A cysteine, set beside a tyrosine in a loop, marked out this site on the septum site-determining protein MinC from Limosilactobacillus. The rest of the patch was helical and largely hydrophobic. Every structure and outcome here came from computer prediction, and no binding was measured.

The target sequence: MKLKDFLETDNFYTLTNSAKLLYLYLNAYKDKDNLVYCSKLIANMTSTTYKEFNELKDNNLIKFDEYSVPVEIVEGCN

The starting minibinder, 80 residues long: SENMSEAQFRKILDNSLALVAGMPPKGVEPAARLYLTNVNFMAAAFPQHKKVADEYKARLERVVEEAGKRHGVKYAPIDN

Structure prediction before any mutation:
Amino acid sequence: MKLKDFLETDNFYTLTNSAKLLYLYLNAYKDKDNLVYCSKLIANMTSTTYKEFNELKDNNLIKFDEYSVPVEIVEGCN
Amino acid sequence: SENMSEAQFRKILDNSLALVAGMPPKGVEPAARLYLTNVNFMAAAFPQHKKVADEYKARLERVVEEAGKRHGVKYAPIDN
Repeated sequence: MKLKDFLETDNFYTLTNSAKLLYLYLNAYKDKDNLVYCSKLIANMTSTTYKEFNELKDNNLIKFDEYSVPVEIVEGCN
Repeated sequence: SENMSEAQFRKILDNSLALVAGMPPKGVEPAARLYLTNVNFMAAAFPQHKKVADEYKARLERVVEEAGKRHGVKYAPIDN
């Protein structure tokens, strides 16, 4: 999915700003399998917590178990 | 905060560096690049701590080198 197309989805548009920022960083640092291994550092840098990760999970944008690594991005953007 | 003390600046960089050091093998390179971006951002925001930022860039190099030895992986050089 192209980034522009994703930014125009209701699923992204309705996220809180913190969750939007978190998702964009997760997407930028994913590997070829849509896995993010550095997610704890991303959370530290974006000042996001379990709350924003759960918001993304509840919107089916990531697969996340509490404190799990890696975080998987559903579909992802390129 | 505008008036971050050196101790506060070091604490943030120490905590983040520990996260890089604890990364699984596949997380080390992306974490190191993100850490370097953050150090550069913090140095620009708090120029009075530029020498400390340079210290932590050097420490990052050593952390990545040691992780490579531990994991049996040759990680790419981290540069700005």

The binder's first helix met target K40, L41 and N44, the following loop lay against target Y37 and C38, and the second helix reached across to target Y25, Y29, I42 and M45. All swaps were in the binder, and each design was built on and compared with the baseline, the best sequence up to that point.

The first design combined M23Y, K26M and A31V. M23 had rested on target C38 and K26 on target Y37, while A31 grazed C38 and L41. The short version: much worse predicted binding. No reliable pose emerged. Extra bulk at 23 or 31 may have crowded the interface, but the swaps could not be judged separately.

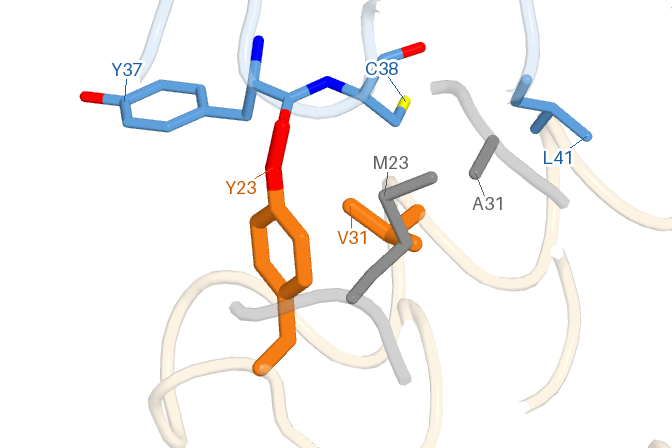
M23Y and A31V near target Y37, C38 and L41, with old side chains in gray, new ones in orange and target residues in blue. Dashes in these pictures mark polar contacts in a single prediction; the discussion ignores those that don't recur across predictions.

S16N replaced a first-helix serine that hydrogen-bonded to target N44. The computed verdict was beneficial, and this became the baseline. Asparagine kept the bond and added contact with target L41, so a slightly larger polar side chain apparently served both neighbors.

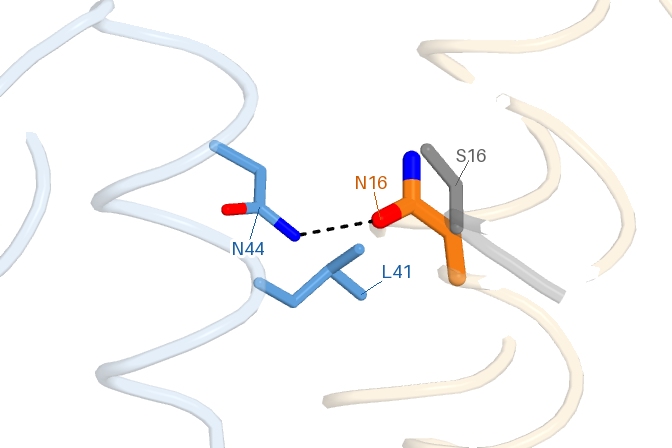
S16N with target L41 and N44.

Next came P24G, P30L and Y35W. P24 had leaned on target Y37, P30 had brushed target Y29 and C38, and Y35 had just reached target L41. Against the target, this design was predicted to perform far worse than the baseline. The model could not place it with confidence. Losing two prolines may have loosened the backbone, though the larger side chains were also suspects.

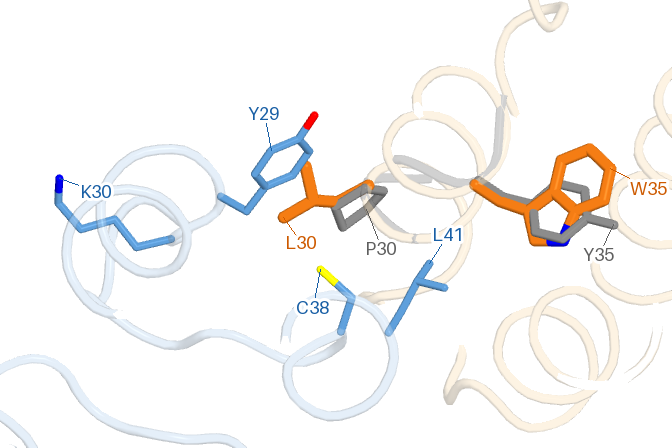
P30L and Y35W overlaid on the baseline pose, near target Y29, C38 and L41.

M23R changed only the loop methionine, which now lay against both target Y37 and C38. For this swap, the short version was a prediction of much weaker binding. No dependable pose was found, probably because a long, charged side chain suited this nonpolar spot poorly.

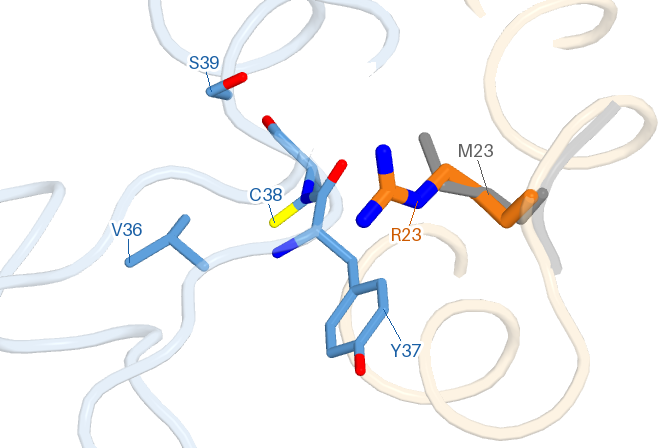
M23R overlaid on the baseline pose, beside target Y37 and C38.

Another design paired M23Q, at the same contact with target Y37 and C38, with N15G and L36D, where neither original residue steadily touched the target. The predicted verdict was detrimental. Q23 only skimmed the two loop residues, and the other positions stayed out of contact. Weaker packing was a plausible cause, though glycine and aspartate can also destabilize helices.

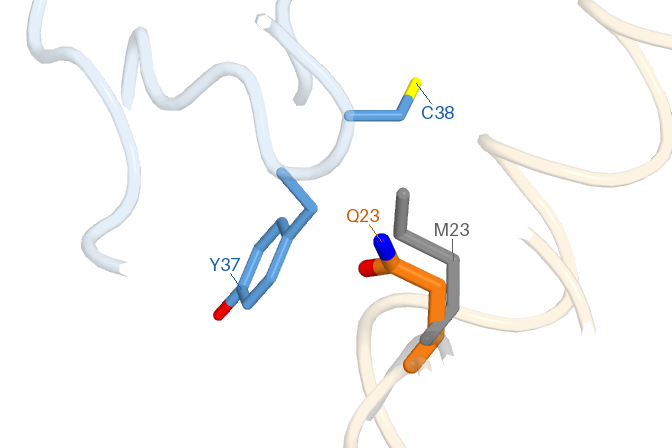
M23Q with target Y37 and C38.

H71Y altered a third-helix residue with no lasting target contact. In the model, it performed on par with the baseline and was not kept. The tyrosine also stayed clear of the target, which probably explained the indifference.

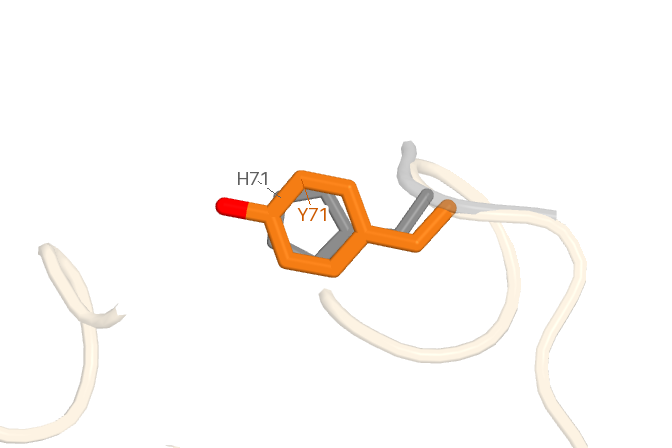
H71Y, with no target residue near enough to draw.

L19V shortened a first-helix leucine that sat against target K40 and L41. In brief, binding was predicted to be much worse. Valine touched the same residues, so the contacts alone did not explain the drop. Its shorter reach and weaker preference for helices may both have mattered.

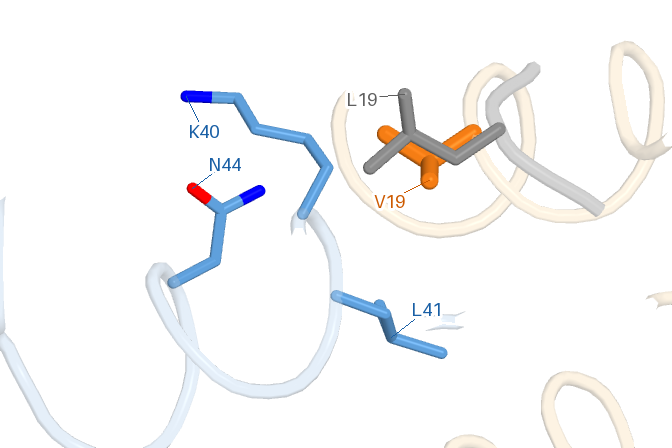
L19V with target K40, L41 and N44.

P30R, A31K and L34F arrived together in the second helix. P30 and A31 had made only glancing contacts around target C38, whereas L34 nestled among target Y29, L41, I42 and M45. The modelled verdict was strongly detrimental. No convincing pose remained, perhaps because three larger side chains, two of them charged, overfilled this face.

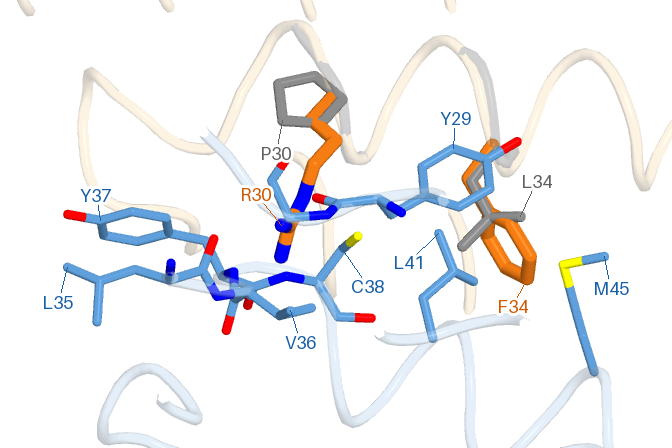
L34F and P30R overlaid on the baseline pose, near target Y29, C38, L41 and M45.

N16F exchanged the asparagine that touched target L41 and bonded to N44. Its predicted performance fell far below the baseline's. The binder had no well-defined placement. Phenylalanine could not supply that side-chain hydrogen bond, and its ring may have been too bulky.

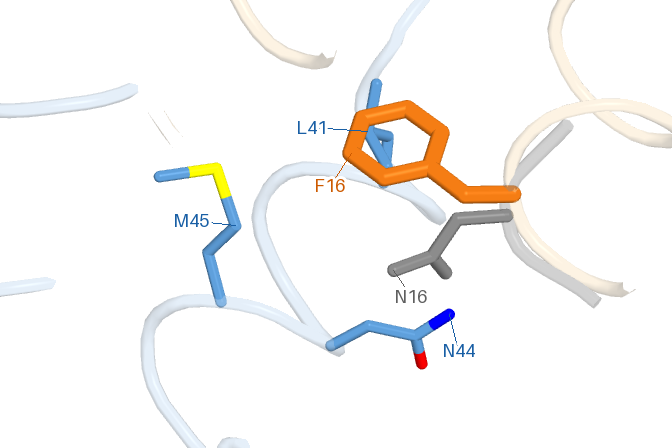
N16F overlaid on the baseline pose, with target L41, N44 and M45.

M23I returned to the methionine lying on target Y37 and C38. The short version here was no expected change, and methionine stayed. Isoleucine preserved both contacts, suggesting that a nonpolar side chain of about this size mattered more than the sulfur did.

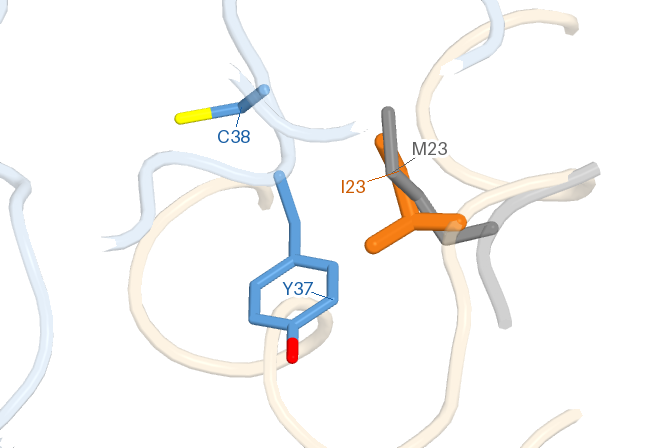
M23I with target Y37 and C38.

The next design carried N16Q, P24S and N38H. N16 had engaged target L41 and N44, P24 target Y37, and N38 target M45. The computed verdict was beneficial, and all three swaps entered the baseline. Q16 kept both partners and also reached M45, H38 remained on M45, and S24 made only faint contact with Y37. Meanwhile, L19 gained target N44, and M23 traded Y37 for L41. Closer seating on the target helix may have helped, but no single swap could claim the credit.

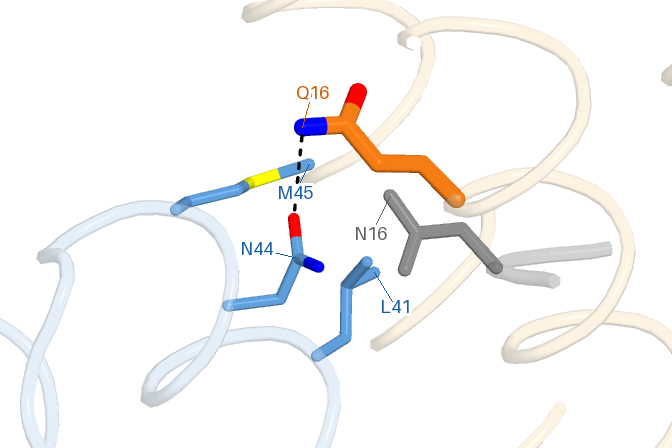
N16Q with target L41, N44 and M45.

A31P replaced the small second-helix residue that skimmed target C38 and L41. Against the target, it was expected to do far worse than the baseline. The model settled on no trustworthy pose. Proline lacks a backbone NH, and a second one directly after P30 probably distorted the helix.

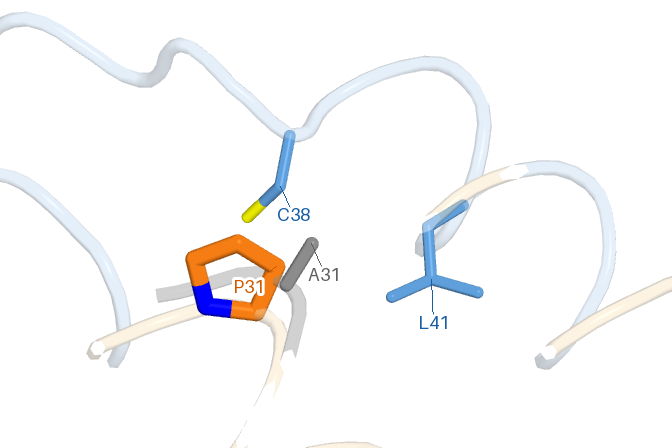
A31P with target C38 and L41.

G27Q, R33H and L34Q followed. G27 had lightly touched target Y37 and C38, and R33 target Y29, while L34 contacted target Y25, Y29, L41, I42 and M45. In short, modelled binding was much poorer. The pose became uncertain. A polar amide in that hydrophobic cluster was a reasonable suspect, as was crowding where the glycine had been.

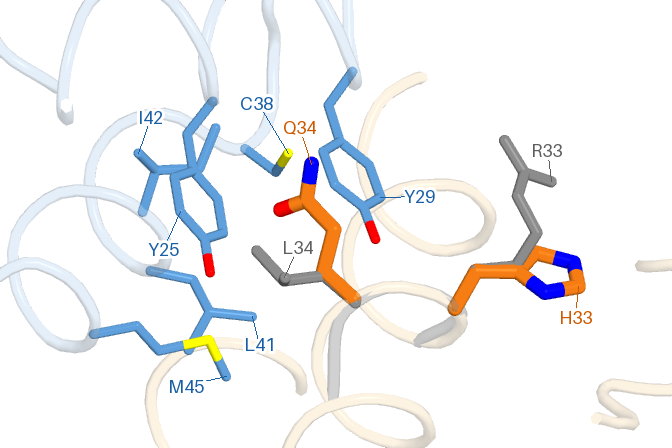
L34Q and R33H overlaid on the baseline pose, near target Y25, Y29, L41, I42 and M45.

L19Q changed the leucine now resting on target K40, L41 and N44. The prediction judged it detrimental. Glutamine still touched L41 and hydrogen-bonded to its backbone, but lost K40 and N44, and binder M23 slipped off L41. The new bond apparently did not repay the lost packing.

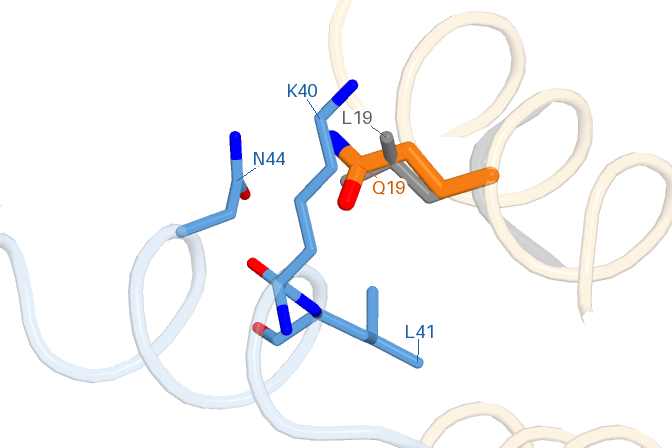
L19Q with target K40, L41 and N44.

Y35D replaced a second-helix tyrosine that only brushed target L41 and M45. Its modelled performance was far below that of the baseline. Aspartate lay against M45, and binder Q16 lost its bond to target N44. A charge beside a hydrophobic surface was probably costly, and the ring may have been supporting the binder's own fold.

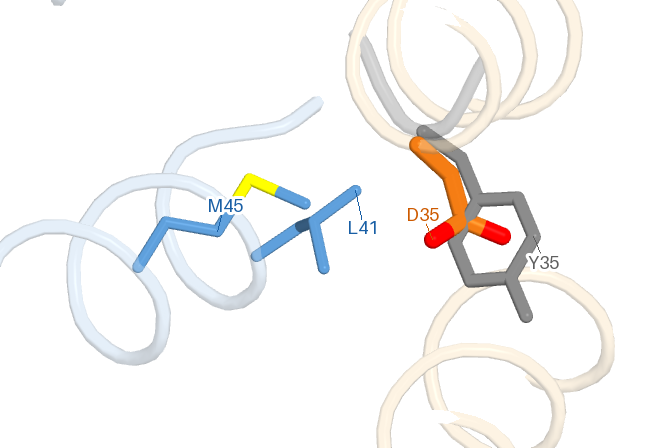
Y35D with target L41 and M45.

Q16D, P30T and L34F were then combined. Q16 had engaged target L41, N44 and M45, P30 had sat on target C38, and L34 had filled the cluster around target I42. The short version: binding was predicted to be far weaker. D16 kept L41 and the N44 bond but lost M45, T30 shifted to target Y29, and F34 retained all of leucine's partners. L19 left N44, and M23 moved from L41 back to Y37. Looser seating on the target helix may have contributed, though no swap was isolated.

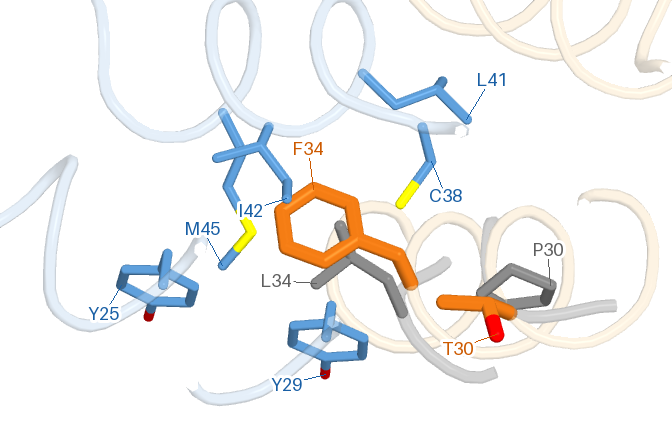
L34F and P30T with target Y25, Y29, C38, L41, I42 and M45.

K26F exchanged the second-helix lysine that lay along target Y37. The computed verdict was detrimental. Phenylalanine still touched Y37, so the contacts offered no explanation. A flexible, charged side chain may simply have suited this edge of the site better.

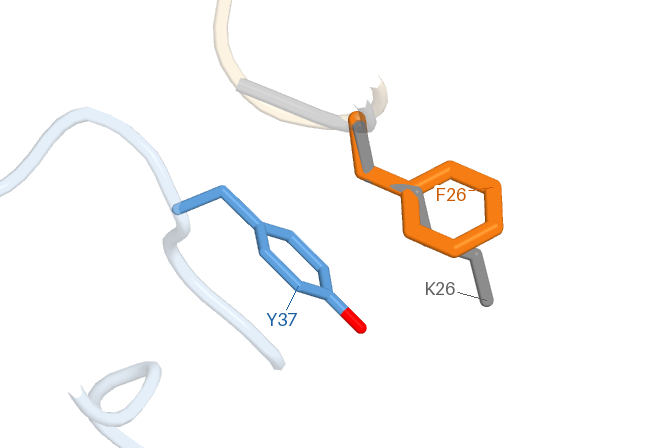
K26F with target Y37.

Q16S, L34F and Y35N changed the glutamine bonded to target N44, the leucine in the hydrophobic cluster, and the tyrosine grazing target L41 and M45. This design was predicted to perform far worse than the baseline. It yielded no credible pose. Every design containing F34 had fared badly, but always alongside other swaps, and here the shorter residue at 16 or the lost ring at 35 could also have been responsible.

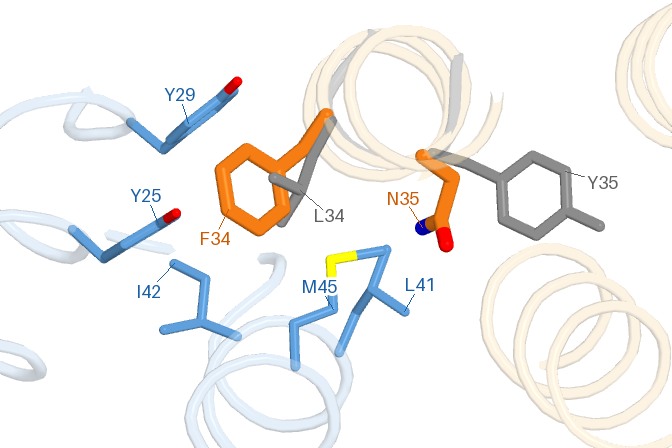
L34F and Y35N overlaid on the baseline pose, near target Y25, Y29, L41, I42 and M45.

M23Q was tried alone, replacing a methionine that now bridged target C38 and L41. The short version was worse predicted binding. Glutamine kept C38 but lost L41, supporting the inference that this position needed a hydrophobic side chain.

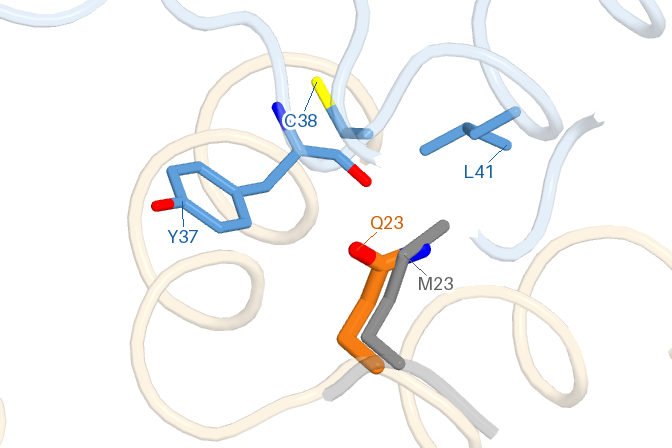
M23Q with target Y37, C38 and L41.

The best design was therefore the one carrying S16Q, reached by way of asparagine, together with P24S and N38H. Its interface was modelled with confidence, and it was predicted to bind far better than the starting design.

Its sequence: SENMSEAQFRKILDNQLALVAGMSPKGVEPAARLYLTHVNFMAAAFPQHKKVADEYKARLERVVEEAGKRHGVKYAPIDN

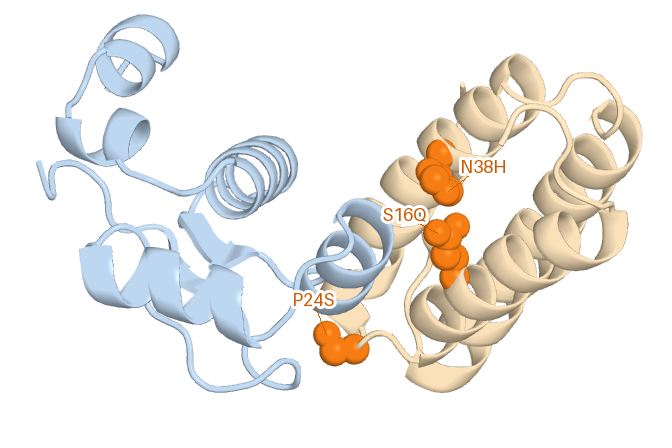
The final complex, with the target in pale blue, the binder in pale orange and side chains that differ from the start as orange spheres.

Overall, the predictions favored nonpolar packing around target L41, flanked by a hydrogen bond to target N44. On the binder, that meant an amide at 16, leucine at 19, and a medium-sized hydrophobic residue at 23 against target C38, where isoleucine matched methionine in an earlier baseline. L34 made the broadest contact, spanning target Y25, Y29, L41, I42 and M45, although it was never swapped alone. K26 on target Y37, P30 on C38 and H38 on M45 completed the interface, with A31 and Y35 best left unchanged. The predictions argued against aromatic rings at 16 or 26, valine or glutamine at 19, polar or charged residues at 23, proline at 31 and aspartate at 35.